Target, a DUF3253 domain-containing protein from Bradyrhizobium: MTNETPGEAPTFDSTLRWDEVELPSPIAESDLDDVLFSVMQPQWRKTAMILVKADERCRERSWPIGLAVLAARVQALAEAGRIDHQGELRYWRFSEVRLKP

Starting antibody Fv, numbered sequentially along each chain: VH: QVQLVQSGAEVKKPGASVKVSCKAFGYTFTDYAIHWVRQAPGQGLEWVGWIYPKLGLTRYAQKFQGRVTMTRDTSISTAYMELSRLRSDDTAVYYCARDTGRIDDILASWGQGTMVTVSS VL: DIQMTQSPSSVSASVGDRVTIACQASQYIDNYLNWYQQRPGKAPQLLIYAASNLHSGVPSRFSGSGSGTDFTLTINSLQPEDFATYYCQQGNSDPTTFGGGTKLEIK

Folding the sequences together gives this model.
Amino acid sequence: MTNETPGEAPTFDSTLRWDEVELPSPIAESDLDDVLFSVMQPQWRKTAMILVKADERCRERSWPIGLAVLAARVQALAEAGRIDHQGELRYWRFSEVRLKP
Amino acid sequence: QVQLVQSGAEVKKPGASVKVSCKAFGYTFTDYAIHWVRQAPGQGLEWVGWIYPKLGLTRYAQKFQGRVTMTRDTSISTAYMELSRLRSDDTAVYYCARDTGRIDDILASWGQGTMVTVSS
Amino acid sequence: DIQMTQSPSSVSASVGDRVTIACQASQYIDNYLNWYQQRPGKAPQLLIYAASNLHSGVPSRFSGSGSGTDFTLTINSLQPEDFATYYCQQGNSDPTTFGGGTKLEIK
């Protein structure tokens, strides 16, 4: 059980770009994509939700992949047209992503 | 401790605009989104939109797009909602509510509400 | 948009009764489901967040359960102050949406 107190509000954002990322062996780009797609839906979901759920999946696999790296990959997927987005993806609590139909 | 205090009741004619204020106390105003939710007499709750005061980012419900503007003044910790081209079915109590900063929309603190009556 | 369907629309019960209120989402929303109590003439107040977590100060006679699309609010040992309308709300995606409400009346 978790109760939230007033005045506590982390802001989730990142400026890390995918071309700045070097993945630790043996984790491939497609491995991250599989994780990210597995937590997305055809309906809009907040970027922050996607990142938190993907982070959990990475931790279950003992992958040393943090939220900023996952966010950079989400940005890259959106730029490549492989997922839809709305809002400014840098601001995880104020943007949304979905699987393409 | 967290408190949202709204401006007083308004009576407007069809075609006019109304601007409701929501002053925040007891927390860092710029860290949390303020949502606006309305309730017509005897009816349920209807989300209008949110504003994130730090950056001025907004999101509006589709039905209000083009008629609603949400703004803020960070120097006095106050959010505003302006609704234009009023019609009788805009008669409602308008609430502001603060989110919790979590990854989902949880509306933990609510203002007292502002009654807006639109009549000829 | 995600439609939230509450049932029943109203319920009459006696003090001491156990009352359950159902909420169904039109799409999968994990556990991002919140419950609010609104007493007549007052603003809504958060009761439960993330399907089952009691908000600070909420009596333990309130509980929430469910995940995915089907959720339940339970009030054990109904008290006179529990006369109110109860709303569910999904926080999964924009726009956030509310159920139509369930009005709880005492016999």

Every structure and binding outcome here is a computed prediction, with no experimental measurement behind it.

## Variant 1

If we swap in heavy R59D/D105Q, is the binder predicted to hold the target any differently?

Result: Yes, its predicted hold weakens. Heavy Arg59 lies against target Gln86 and forms a salt bridge with Glu96, while heavy Asp105 pairs with target Lys46. In the shifted pose, heavy Asp59 has no lasting partner and heavy Gln105 only grazes target Arg93. Losing complementary charges probably explains the decline. The starting design remains the incumbent, the best so far.

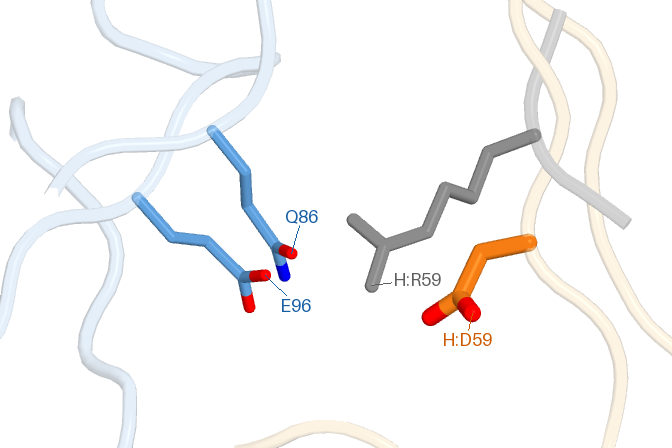
Heavy R59D near target Gln86 and Glu96, with the old side chain gray, the new one orange and target residues blue. Only one of the repeated predictions is pictured each time, with dashes for its possible hydrogen bonds; a bond that most other predictions lack is treated as absent in the text.

## Variant 2

Is heavy Y32L/light Y32R/light S93K predicted to bind more tightly than the incumbent?

Result: No, far less tightly in the prediction. In the incumbent, heavy Tyr32 hydrogen-bonds to the backbone of target Ala9, light Tyr32 rests on target Met49 and Lys53, and light Ser93 skims target Trp44 and Glu96. The variant cannot be placed reliably, so repulsion between light Arg32 and target Lys53 is only a possibility. The edits are dropped.

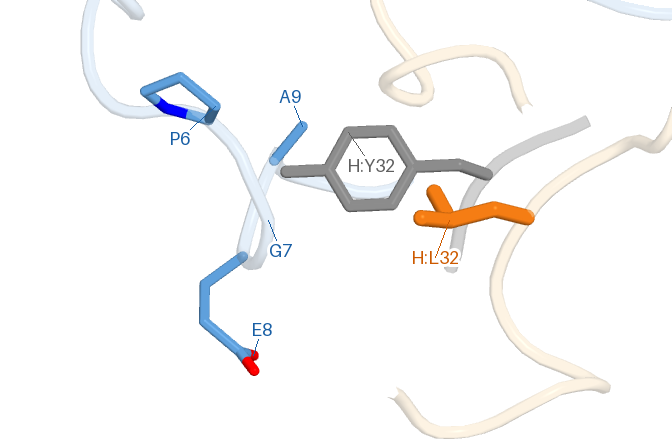
Heavy Y32L beside target Pro6 through Ala9.

## Variant 3

Does heavy Y52R/light N53H sacrifice predicted binding strength?

Result: Yes, much of the predicted strength is lost, and the incumbent stays. Heavy Tyr52 leans on target Phe94, whereas light Asn53 has no steady partner. Arginine may suit that aromatic neighbor poorly, but there is no trustworthy pose to confirm it.

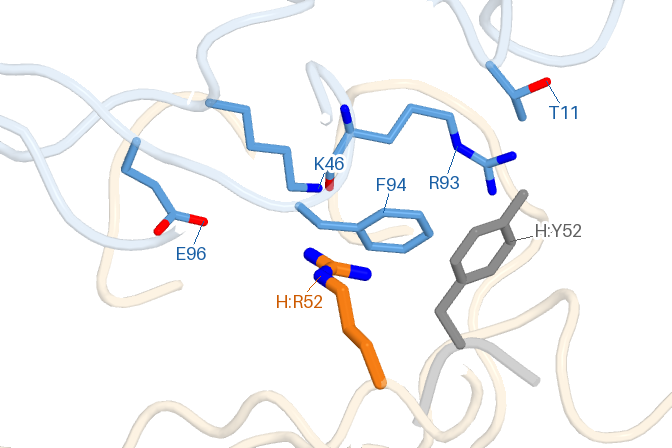
Heavy Y52R with target Arg93, Phe94 and Glu96.

## Variant 4

Is heavy G101T/heavy I103V/light N53Q expected to bind less well than the incumbent?

Result: No, comparable binding is expected. Heavy Thr101 loses glycine's backbone hydrogen bond to target Arg93. Heavy Val103 keeps isoleucine's hydrophobic contact with target Ala48 and Met49 and adds Met1, while light 53 stays unengaged. The edits may be tolerated or may offset each other, and none is kept.

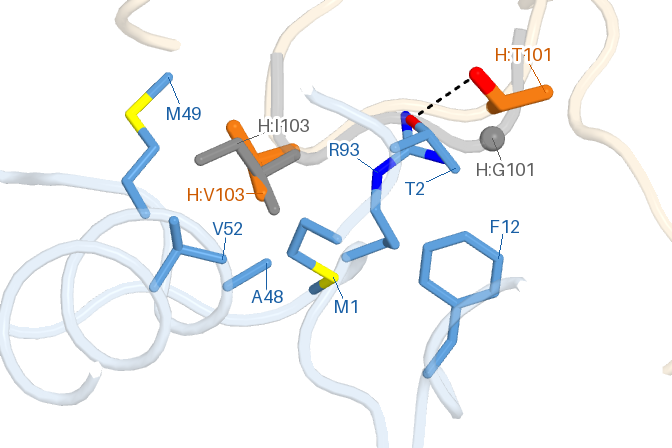
Heavy G101T/I103V among target Met1, Phe12, Ala48, Met49 and Arg93.

## Variant 5

Suppose we introduce heavy D31N/Y32L/Y52V. What happens to predicted binding?

Result: Predicted binding increases, making this the incumbent. The pose shifts, and heavy Asn31 settles against target Thr11, whereas aspartate only brushes Ala9 and Arg93. Heavy Leu32 gives up tyrosine's hydrogen bond to target Ala9, and heavy Val52 still meets target Phe94. A neutral amide may suit the target's acidic N-terminal stretch better than aspartate, though no edit is tested alone.

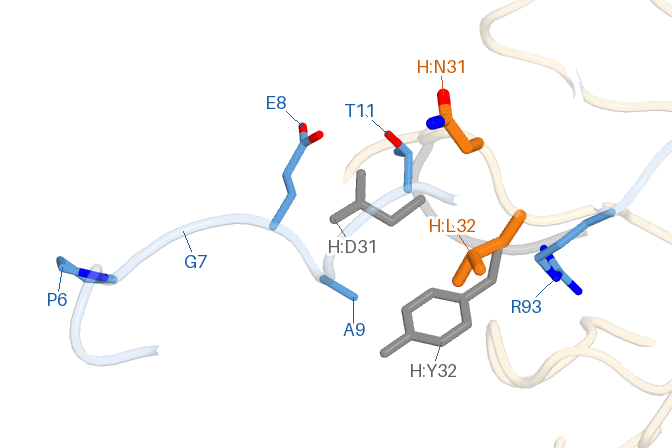
Heavy D31N/Y32L near target Glu8, Ala9, Thr11 and Arg93.

## Variant 6

With heavy L57E/heavy R102Y/light Y32V swapped in, does the modelled hold change?

Result: Yes, the modelled hold is far weaker, so the edits are discarded. Heavy Glu57 retains target Phe94 but loses leucine's contact with Tyr91. Heavy Tyr102 trades a backbone hydrogen bond to target Arg93 for packing against Ala9, Pro10 and Phe12. Light Val32 still reaches target Met49, but the pose moves and light Asp94 loses its backbone hydrogen bond to target Glu96. Placing a carboxylate against an aromatic patch is one plausible cost.

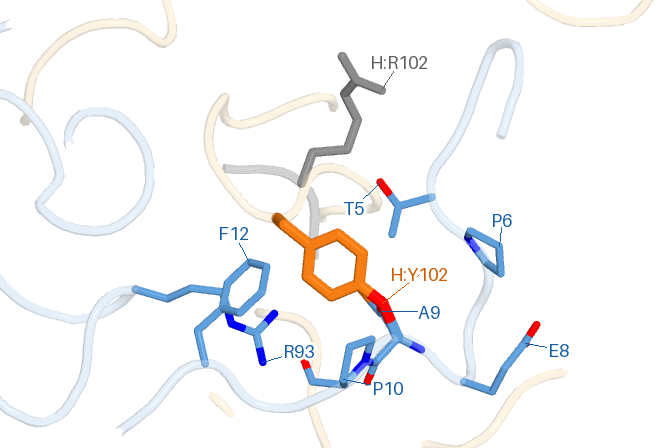
Heavy R102Y with target Ala9, Pro10, Phe12 and Arg93.

## Variant 7

Is heavy V52I/K54Y expected to bind more tightly than the incumbent?

Result: No, it is expected to bind far less tightly. Heavy Ile52 meets target Phe94 as valine does, but heavy Tyr54 offers nothing in place of lysine's salt bridge to target Glu8. Light Asp94 also loses its bridge to target Lys46. New hydrogen bonds elsewhere apparently cannot repay the lost charge pairing, and the incumbent stands.

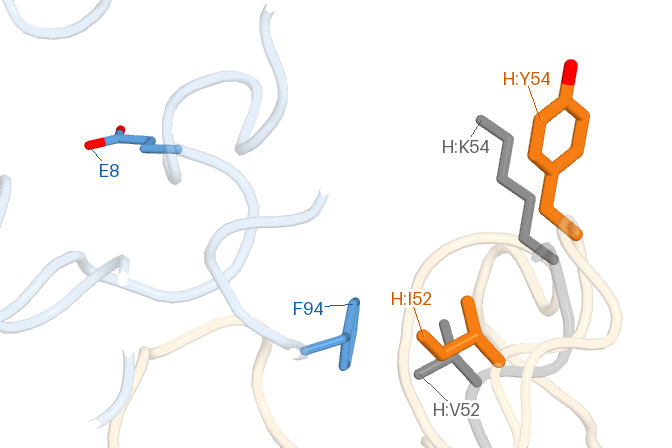
Heavy V52I/K54Y with target Glu8 and Phe94.

## Variant 8

Does heavy L32Y/light Y32F cost any predicted binding strength?

Result: Yes, predicted strength falls, and neither edit is kept. Where heavy Leu32 only grazes target Arg93, the restored tyrosine packs against target Gly7 and Ala9 and hydrogen-bonds to their backbone. Light Phe32 preserves the contact with target Met49. These contacts do not explain the loss.

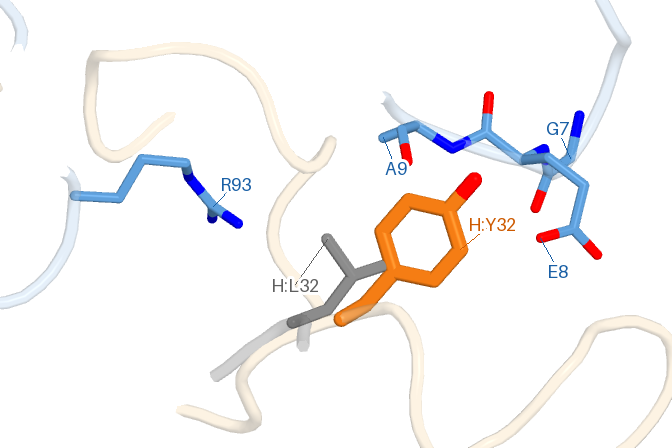
Heavy L32Y beside target Gly7, Glu8, Ala9 and Arg93.

## Variant 9

Is heavy R59Y/light D30R/light Y32F predicted to bind less well than the incumbent?

Result: Yes, predicted binding is much weaker, and the variant is set aside. The edits remove heavy Arg59, the partner of target Glu96, and reverse the charge of light Asp30, which pairs with target Arg45 and Lys53. Arginine is likely repelled by that basic patch, although no dependable pose emerges to show it.

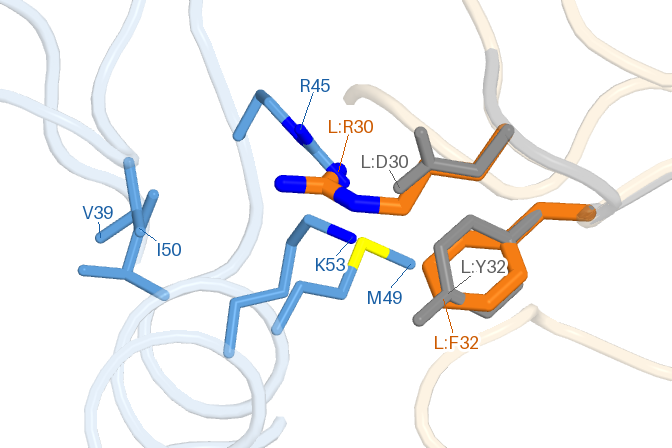
Light D30R/Y32F laid onto the incumbent's pose, near target Arg45, Met49 and Lys53.

## Variant 10

What happens to computed binding if we introduce heavy D99Q/heavy D105Y/light G91N?

Result: Computed binding decreases sharply, so the incumbent stays. Heavy Gln99 loses aspartate's salt bridge to target Arg93, and heavy Tyr105 merely lies against target Lys46 where aspartate pairs with its charge. Light 91 goes from a glancing contact to a backbone hydrogen bond with that lysine, but in the shifted pose light Asp94 no longer bridges to it. Neutral contacts seem poor substitutes for acids here.

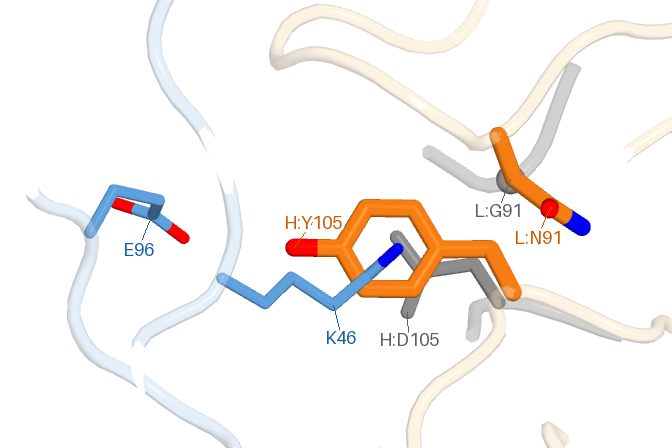
Heavy D105Y/light G91N near target Lys46 and Glu96.

## Variant 11

If we swap in heavy V52Y/light Y32F/light N92D, is the predicted hold any different?

Result: Yes, it is predicted to hold on better and becomes the incumbent. Light Asn92 hydrogen-bonds to target Arg45, whereas aspartate forms salt bridges with Arg45 and Lys53. Heavy Tyr52 and light Phe32 keep their respective target partners, Phe94 and Met49. As the pose shifts, light Asp94 engages target Trp44 and light Asp30 releases target Arg45. Added negative charge at the basic patch is a plausible contributor, though the aromatic edits may also matter.

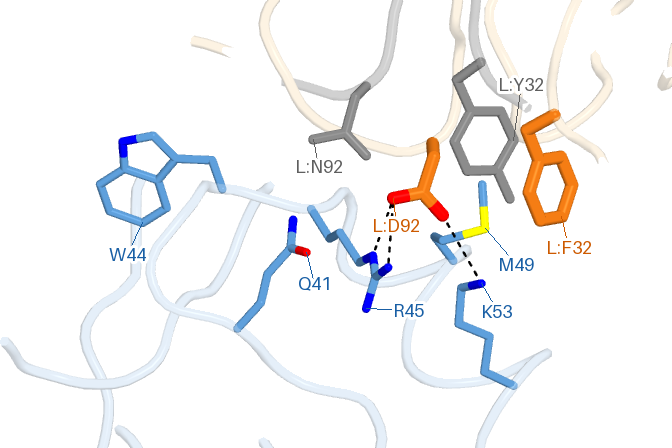
Light Y32F/N92D among target Trp44, Arg45, Met49 and Lys53.

## Variant 12

Is heavy R102G/A108D modelled to bind more tightly than the incumbent?

Result: Yes, modelled binding is tighter, and both edits carry forward. Heavy Arg102 only skims target Asn3 and Arg93, and glycine keeps a faint contact with the latter. Heavy Asp108 just reaches target Pro6 and Gly7, where alanine has no steady partner. Such marginal contacts explain little, but removing a bulky positive side chain near target Arg93 might help.

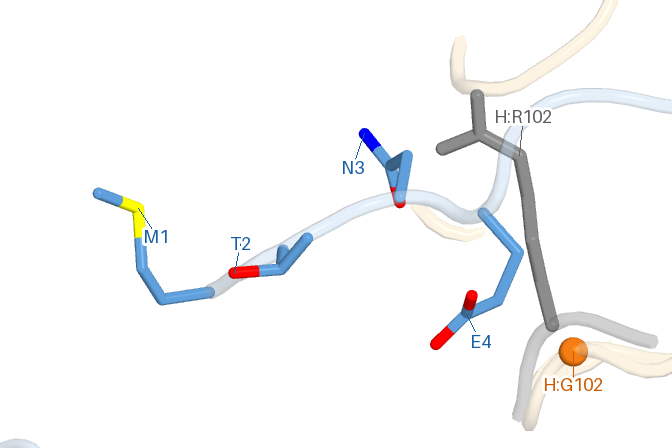
Heavy R102G near target Met1 through Glu4.

## Variant 13

Does heavy L57W/D108S sacrifice expected binding strength?

Result: No, expected strength is preserved, and the incumbent is retained. Heavy Trp57 covers target Tyr91 and Phe94 as leucine does and extends to Glu88, but heavy Leu55 loses target Tyr91. Heavy Ser108 has no lasting contact. The larger ring may simply redistribute packing, and the acid at heavy 108 appears dispensable in this combination.

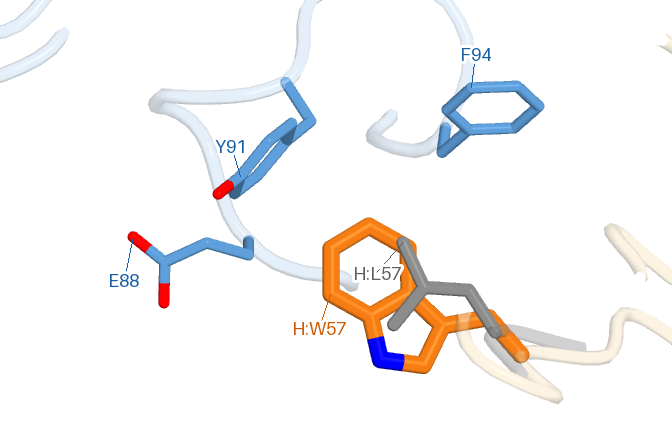
Heavy L57W with target Glu88, Tyr91 and Phe94.

## Variant 14

Is heavy Y52H/G102E expected to bind less well than the incumbent?

Result: Yes, expected binding is far weaker, and both edits are dropped. Heavy His52 still meets target Phe94. Heavy Glu102 gains a backbone hydrogen bond to target Arg93 as heavy Gly101 loses its own. In the altered pose, heavy Asp99 pairs with target Arg93, but light Asp92 parts from target Lys53. Histidine's polarity or the loss of glycine's flexibility could be responsible; these mixed changes do not settle it.

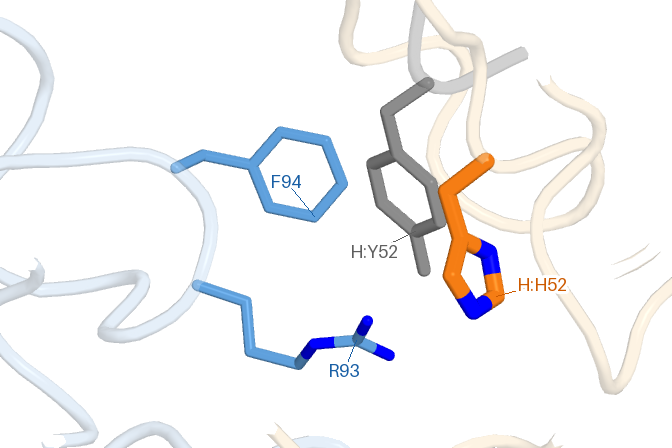
Heavy Y52H beside target Arg93 and Phe94.

## Variant 15

Suppose we introduce heavy L55K/light F32Y. What happens to predicted binding?

Result: Predicted binding stays about level, so the incumbent remains. Heavy Lys55 rests on target Tyr91 as leucine does, presumably through its hydrocarbon stem. Light Tyr32 meets target Met49 as phenylalanine does, suggesting that the hydroxyl matters little.

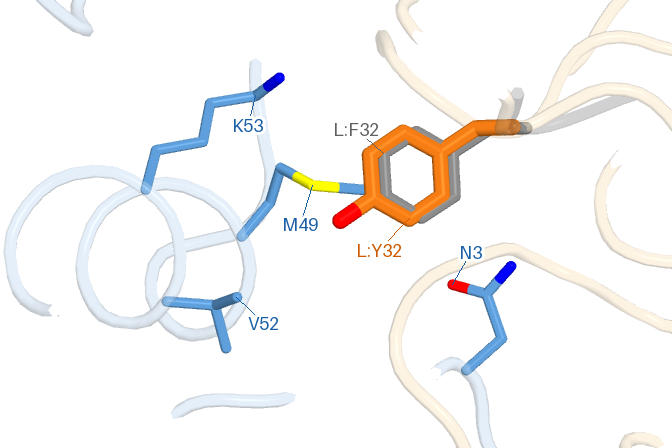
Light F32Y near target Met49, Val52 and Lys53.

## What the predictions favor

The best design overall is variant 12: VH: QVQLVQSGAEVKKPGASVKVSCKAFGYTFTNLAIHWVRQAPGQGLEWVGWIYPKLGLTRYAQKFQGRVTMTRDTSISTAYMELSRLRSDDTAVYYCARDTGGIDDILDSWGQGTMVTVSS VL: DIQMTQSPSSVSASVGDRVTIACQASQYIDNFLNWYQQRPGKAPQLLIYAASNLHSGVPSRFSGSGSGTDFTLTINSLQPEDFATYYCQQGDSDPTTFGGGTKLEIK

It carries heavy D31N/Y32L/R102G/A108D and light Y32F/N92D, with heavy 52 back to tyrosine, and is predicted to bind far better than the start.

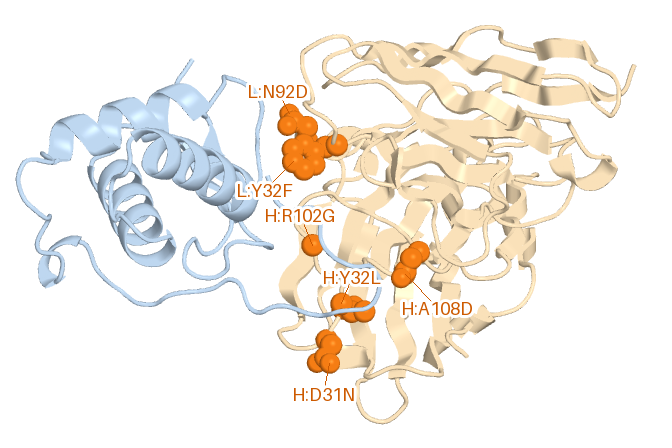
The final complex, with the target pale blue, the binder pale orange and side chains that differ from the start as orange spheres.

Because edits come in groups, preferences at single positions are inferences. The predictions chiefly favor matched charges: acids at light 30 and 92 for the target's Arg45 and Lys53 patch, acids at light 94 and heavy 105 for target Lys46, and arginine at heavy 59 for target Glu96.

They also favor nonpolar cover. Heavy Trp50, Tyr52, Leu55 and Leu57 surround the target's Tyr91 and Phe94 patch, with lysine tolerated at heavy 55 and tryptophan at heavy 57. Target Met49 suits isoleucine or valine at heavy 103 and phenylalanine or tyrosine at light 32. Heavy Asn31, Leu32 and Gly102 accompany predicted gains despite making little contact in the final complex.

The predictions argue against removing or reversing the paired charges, bringing positive side chains to the target's basic patch, or putting charged or more polar residues at heavy 52 and 57, against target Phe94.